# Nanobody replacements against an ApeI dehydratase-like protein

The target is a bacterial ApeI dehydratase-like domain-containing protein.

Target sequence, possibly a single domain: MTKNEQEAWYSLTNIKRTSSNEIFADAIAYENSPWFSGHFPGEPILPGVAQLGMVFNVIKRVCGKNWKISGVKRVKFKRIIKPGDKIKIITNKKDDENSLHTFQVMVDSHIACSGILAVEKITDKNIG

Starting nanobody, numbered sequentially along the chain: QVQLQESGGGSVQAGGSLKLSCAASGRTFSRYYVGWFRQAPGQDREFVATIFRAGVTSYADSVKGRFTISRDNAKNTGYLQMNSLKPEDTAVYYCAAATPYVDDEPEDFEYWGQGTQVTVSS

Here is the predicted structure of the unmutated complex.
Amino acid sequence: MTKNEQEAWYSLTNIKRTSSNEIFADAIAYENSPWFSGHFPGEPILPGVAQLGMVFNVIKRVCGKNWKISGVKRVKFKRIIKPGDKIKIITNKKDDENSLHTFQVMVDSHIACSGILAVEKITDKNIG
Amino acid sequence: QVQLQESGGGSVQAGGSLKLSCAASGRTFSRYYVGWFRQAPGQDREFVATIFRAGVTSYADSVKGRFTISRDNAKNTGYLQMNSLKPEDTAVYYCAAATPYVDDEPEDFEYWGQGTQVTVSS
Repeated sequence: MTKNEQEAWYSLTNIKRTSSNEIFADAIAYENSPWFSGHFPGEPILPGVAQLGMVFNVIKRVCGKNWKISGVKRVKFKRIIKPGDKIKIITNKKDDENSLHTFQVMVDSHIACSGILAVEKITDKNIG
Repeated sequence: QVQLQESGGGSVQAGGSLKLSCAASGRTFSRYYVGWFRQAPGQDREFVATIFRAGVTSYADSVKGRFTISRDNAKNTGYLQMNSLKPEDTAVYYCAAATPYVDDEPEDFEYWGQGTQVTVSS
């Protein structure tokens, strides 16, 4: 089990808190990722759901593992992300309860994806 | 509250350069994402560039490689260096600020300057 290498199809590096509310991470999606083989022959792209998963993993690295995605708001996919693109992910906490996070997924000084990710704490029914 | 004032606009021949400044007063400038937008007559405000608090930048396709956004937090000032200007760049240029920030849309920016005219002649 590797810390920064648990993501089967991409890596997150240089994860840092740049303010009390802001997190920055670099990322790159591997060319051999299963996401690209199914999307699309001859023109591989990183699907929107994979991009949201990357954003969520950045949030979990700072907020802990006991969260799940509960929704998305104002999500825009503005540019195709291809294998090997150098990705920057920026997230900002909007509220004191860590439930709403703005995010930008950037490639080559353009926003490729932006929006608000809603998360909620996982509640186990067997509370001890 | 932050107040923004643009300067540096004017007239220039195509191919020329201008540098716009956005002076901020009030709250600490370094807390804000700073953007530049422009509006030609009869058009909606158009995104030009944004600089994040930590210096990451975003550009519209139409200006990438020709325009450079920057900031000097010690002077509470943002800048837009405009090179290789074209007549299509003619517009009123607005500085804007946001915290928090989602995307490069006008409705995502809370504070706005009064604008400075840039005119690029053939």

All structures here are modelled, and every effect on binding is a prediction drawn from them, not a measurement.

## F52T

The starting design is the first baseline. Its CDR2 residue F52 rests against target I90, Q104 and M106, and this mutant puts threonine there. It scores far below the baseline and is dropped. The model gives no reliable placement for the nanobody, so new contacts cannot be read. Threonine is probably too small and polar to cover this largely hydrophobic patch.

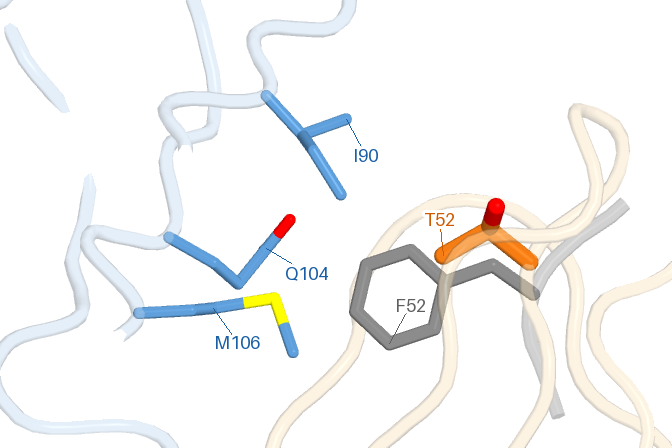
F52T beside target I90, Q104 and M106, with the old side chain in gray, the new one in orange and target residues in blue. These views use one predicted model apiece and draw its polar contacts as dashes; only those that persist from model to model count as bonds in the text.

## R53A, Y101L and D104E

In CDR2, R53 makes a salt bridge with target E22 and a hydrogen bond to target N92. In CDR3, Y101 lies against target Q104 and hydrogen-bonds through backbone with target T102 and Q104, while D104 only grazes target I111. With all three replaced, computed binding goes up, and the mutant becomes the baseline.

A53 hardly reaches E22, L101 keeps both backbone bonds, and the longer E104 settles against I111. Nearby, nanobody Y33 now leans on target E22, A54 gains a backbone hydrogen bond to it, and V56 meets target K88. Removing the long arginine may let CDR2 sit closer, but this mutant cannot separate the three effects.

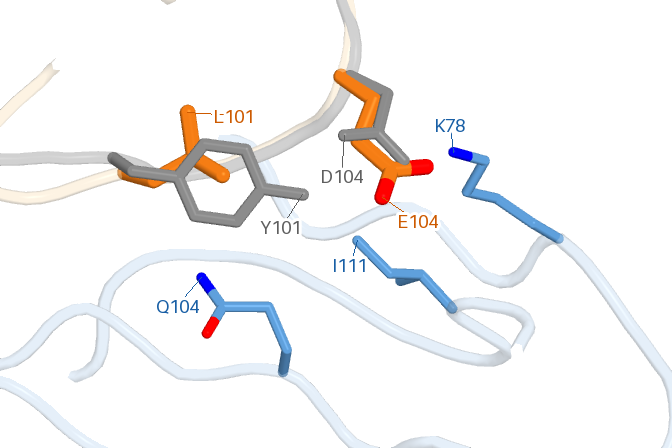
Y101L and D104E with target K78, Q104 and I111.

## V102F

CDR3 residue V102 nestles among target R74, T102, G115 and I116 and makes a backbone hydrogen bond to target Q104. Phenylalanine here ranks worse, so valine stays.

F102 still meets R74, G115 and I116, but its backbone bond moves to target S114. Nanobody L101 loses its bond to target T102, and D103 loses hold of S114. The ring seems too bulky to fit without shifting the loop.

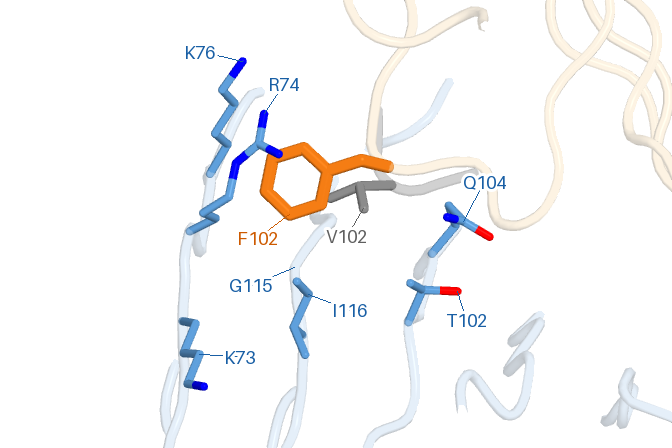
V102F among target residues including R74, T102, Q104, G115 and I116.

## D108N

Nanobody D108, in CDR3, forms a salt bridge with target R74. Asparagine has nearly the same shape but no charge. The modelled interaction gets much weaker, and the baseline is unchanged.

N108 keeps only a hydrogen bond to R74, and nanobody D103 loses its salt bridge with target K78 and its hydrogen bond to S114. The negative charge likely helps hold the whole loop against this basic part of the target.

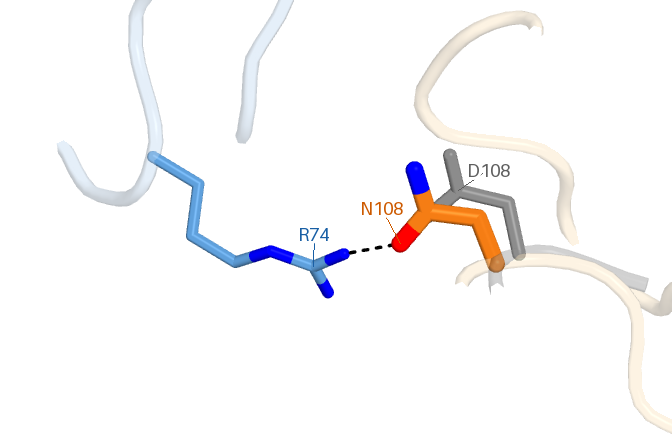
D108N beside target R74.

## V102N

This replacement puts a polar amide in place of the valine that sits against target R74, T102, G115 and I116. The mutant ranks far worse and is set aside.

N102 makes only glancing contacts, and the backbone bond to target Q104 is gone. Nanobody D103 also eases away from target S114, and Y33 from target E22. Together with V102F, this suggests that the site needs a side chain that is both compact and nonpolar.

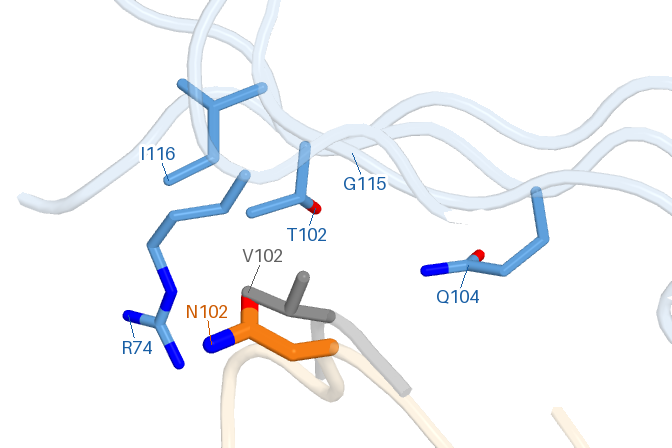
V102N with target R74, T102, Q104, G115 and I116.

## A54G

In CDR2, A54 touches target T18 and makes a backbone hydrogen bond to target E22. Removing its methyl group gives a mutant that scores above the baseline, and G54 is carried forward.

The E22 bond survives, but the T18 contact goes, as do nanobody Y33's packing against E22 and the salt bridge from nanobody E105 to target K76. These losses do not explain the gain. Glycine may simply let the turn adopt a less strained shape.

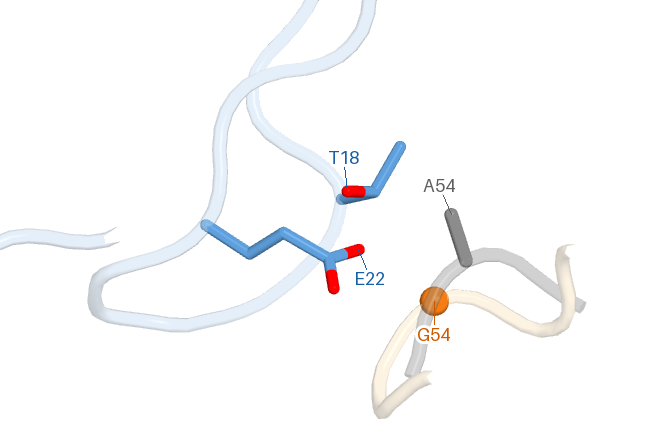
A54G near target T18 and E22.

## T57N

CDR2 residue T57 only brushes target M106 and S109. With asparagine there, computed binding goes down, and threonine is retained. N57 brushes the same two residues, so the contacts offer no explanation. The β-branched threonine may better support the nanobody's own strand.

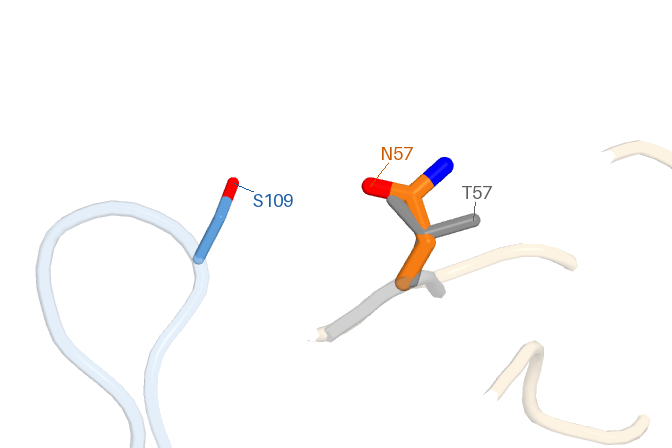
T57N near target S109.

## R31K

R31, in CDR1, has marginal contact with target S20, and lysine preserves its positive charge. The mutant ranks about the same and is not adopted. K31 is just as loosely engaged with S20, as expected for a position at the rim of the interface.

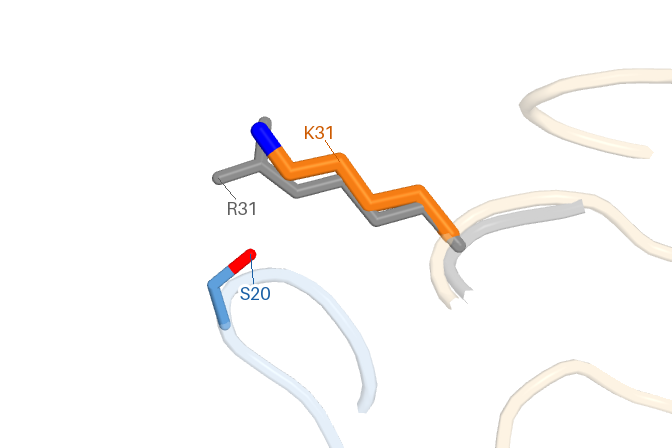
R31K near target S20.

## L101Y

CDR3 residue L101 makes backbone hydrogen bonds with target T102 and Q104. Restoring the original tyrosine weakens the modelled interaction, so leucine remains.

Y101 keeps those bonds and adds contacts with target Q104 and I111, while nanobody E104 gains a salt bridge with target K78. However, nanobody P100 comes away from target N92, and V102 from target R74 and G115. The ring appears to gain its contacts at the expense of its neighbours' fit. This single reversal supports a contribution from Y101L to the earlier triple mutant.

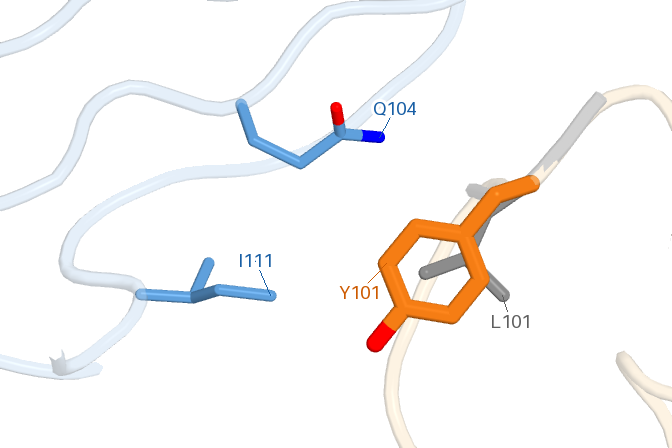
L101Y with target Q104 and I111.

## Y33A

In CDR1, Y33 hydrogen-bonds to target E22 and N92 and lies against N92. Cutting it back to alanine raises computed binding, and this mutant takes over as the baseline.

A33 has no persistent contact with the target, so no new interaction accounts for the result. One possibility is that the tyrosine crowds the interface, costing more than its hydrogen bonds return.

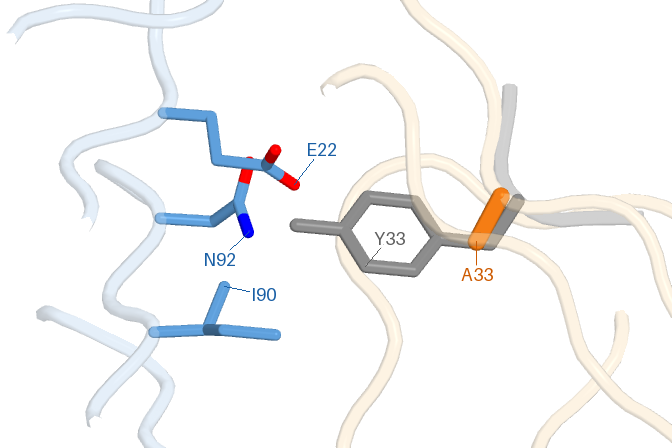
Y33A near target E22, I90 and N92.

## G54Q, V56I and V102T

In CDR2, G54 makes its backbone bond to target E22, and V56 covers target F24, K88, I90 and M106. In CDR3, V102 sits against target R74, T102, G115 and I116. The triple mutant scores below the baseline, and none of its replacements is kept.

Q54 trades the E22 bond for contact with target T18, while I56 retains all of valine's partners. Threonine at nanobody position 102 keeps the backbone bond to target Q104 but loses target T102 and I116. Either the larger residue at 54 or the hydroxyl at 102 could be responsible, though no replacement is isolated here.

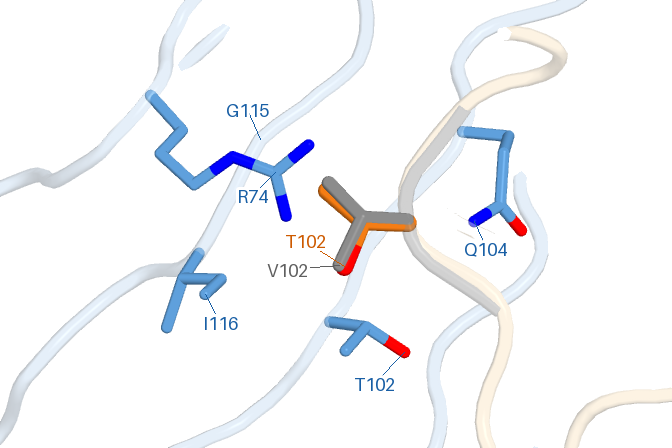
V102T with target R74, T102, Q104, G115 and I116.

## R31S, A53G and E104F

R31 in CDR1 skims target S20, A53 in CDR2 skims target S19 and E22, and E104 in CDR3 rests on target I111. Replacing them together ranks worse, leaving the baseline in place.

S31 stays peripheral, G53 gains a backbone bond to E22, and F104 still meets I111. The losses lie elsewhere in CDR2: F52 leaves target M106, V56 leaves target K88, and Y59 loses its backbone pairing with target S109. A second glycine beside G54 may loosen the loop, but the other replacements could also contribute.

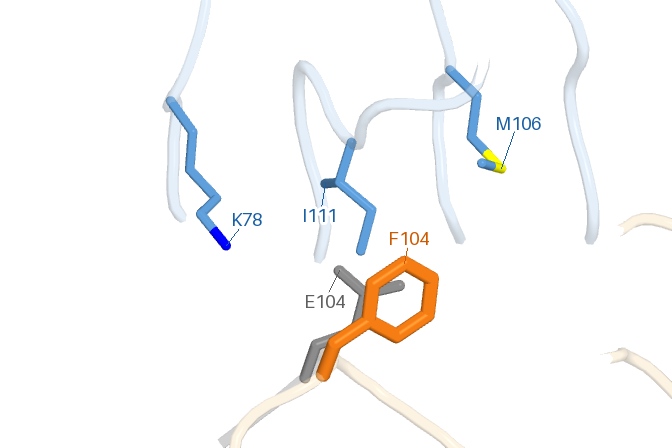
E104F with target K78, M106 and I111.

## R31Q, V102I and E104D

Before replacement, nanobody R31 is just within reach of target S20, V102 fills the site at target R74, T102, G115 and I116, and E104 lies on target I111. Computed binding is essentially unchanged, and the baseline stands.

Q31 gains a hydrogen bond to S20, and D104 keeps I111. I102 holds all of valine's contacts except target T102. Framework K64 loses its salt bridge with target D108. Isoleucine, also nonpolar and β-branched, seems tolerated, although gains and losses may be cancelling.

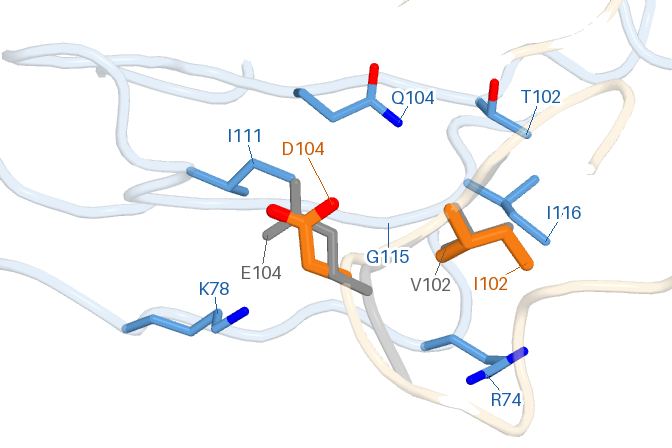
V102I and E104D among target residues including R74, Q104, I111, G115 and I116.

## S30T

CDR1 residue S30 makes only a faint contact with target S19, and threonine adds a methyl group. The mutant scores level with the baseline, which keeps serine. T30 is equally detached, so the extra carbon probably has little to interact with.

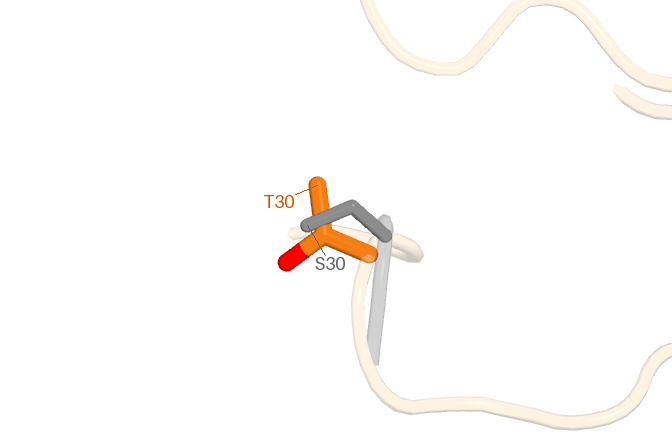
S30T, with no target residue close enough to be drawn.

## G54P, V56P and S58Y

All three positions are in CDR2. G54 bonds through backbone to target E22, V56 covers target F24, K88, I90 and M106, and S58 lightly touches target M106, S109, H110 and I111. The mutant ranks far worse and is discarded.

No dependable bound arrangement emerges. Proline restricts the backbone and lacks an amide hydrogen, so two prolines could distort the loop, and tyrosine may not fit at 58. Their separate effects are unknown.

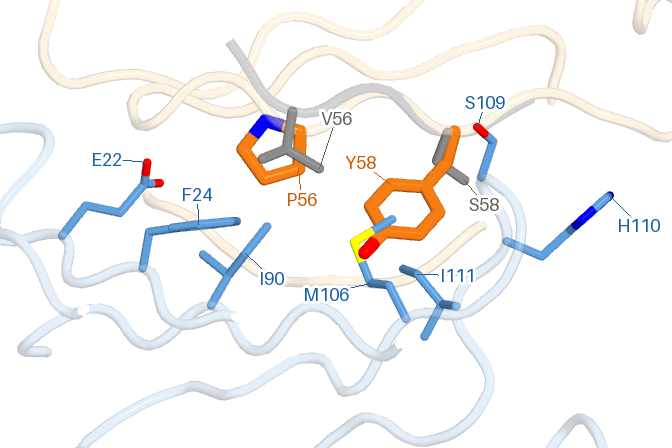
V56P and S58Y laid onto the earlier design's pose, near target residues including F24, I90, M106, S109 and I111.

## The resulting design

The best design is the baseline reached with Y33A, which also carries R53A, A54G, Y101L and D104E. It scores far above the starting nanobody, and its interface is predicted with confidence.

Final sequence: QVQLQESGGGSVQAGGSLKLSCAASGRTFSRYAVGWFRQAPGQDREFVATIFAGGVTSYADSVKGRFTISRDNAKNTGYLQMNSLKPEDTAVYYCAAATPLVDEEPEDFEYWGQGTQVTVSS

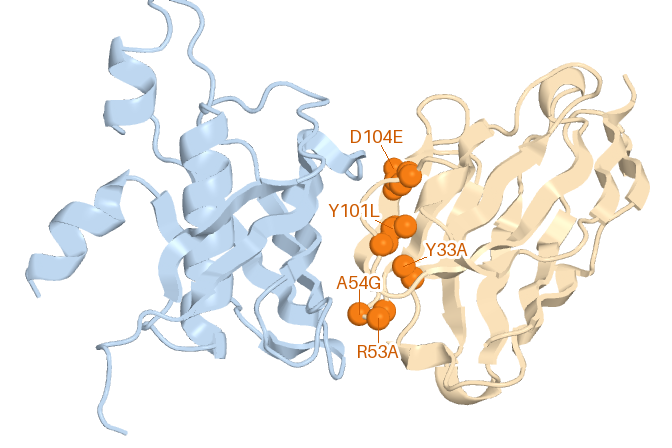
The final complex, with the target in pale blue, the nanobody in pale orange and side chains that differ from the start as orange spheres.

## What this target wants

In CDR2, the predictions favor a large hydrophobe, F52, over target I90, Q104 and M106, with V56 extending the cover to target F24 and K88. They favor glycine at 54 and threonine over asparagine at 57. Nanobody Y59, D61 and K64 engage target D108 through H110, and D61 also pairs with target R79, though none of the three is tested by replacement.

In CDR3, they favor leucine over tyrosine at 101 and a compact, nonpolar, branched side chain at 102, preserving the backbone bonds to target T102 and Q104. Acidic residues suit the basic patch: nanobody D108 pairs with target R74, and D103 with target K76 and K78.

Near target E22 and N92, the predictions favor small side chains, clearly at 33 and less certainly at 53, even at the cost of polar contacts. Positions 30 and 31 appear indifferent to the conservative single replacements tried. The changes to avoid are shrinking F52 to threonine, neutralizing nanobody D108, putting an aromatic or polar residue at 102, and combining prolines at 54 and 56 with tyrosine at 58.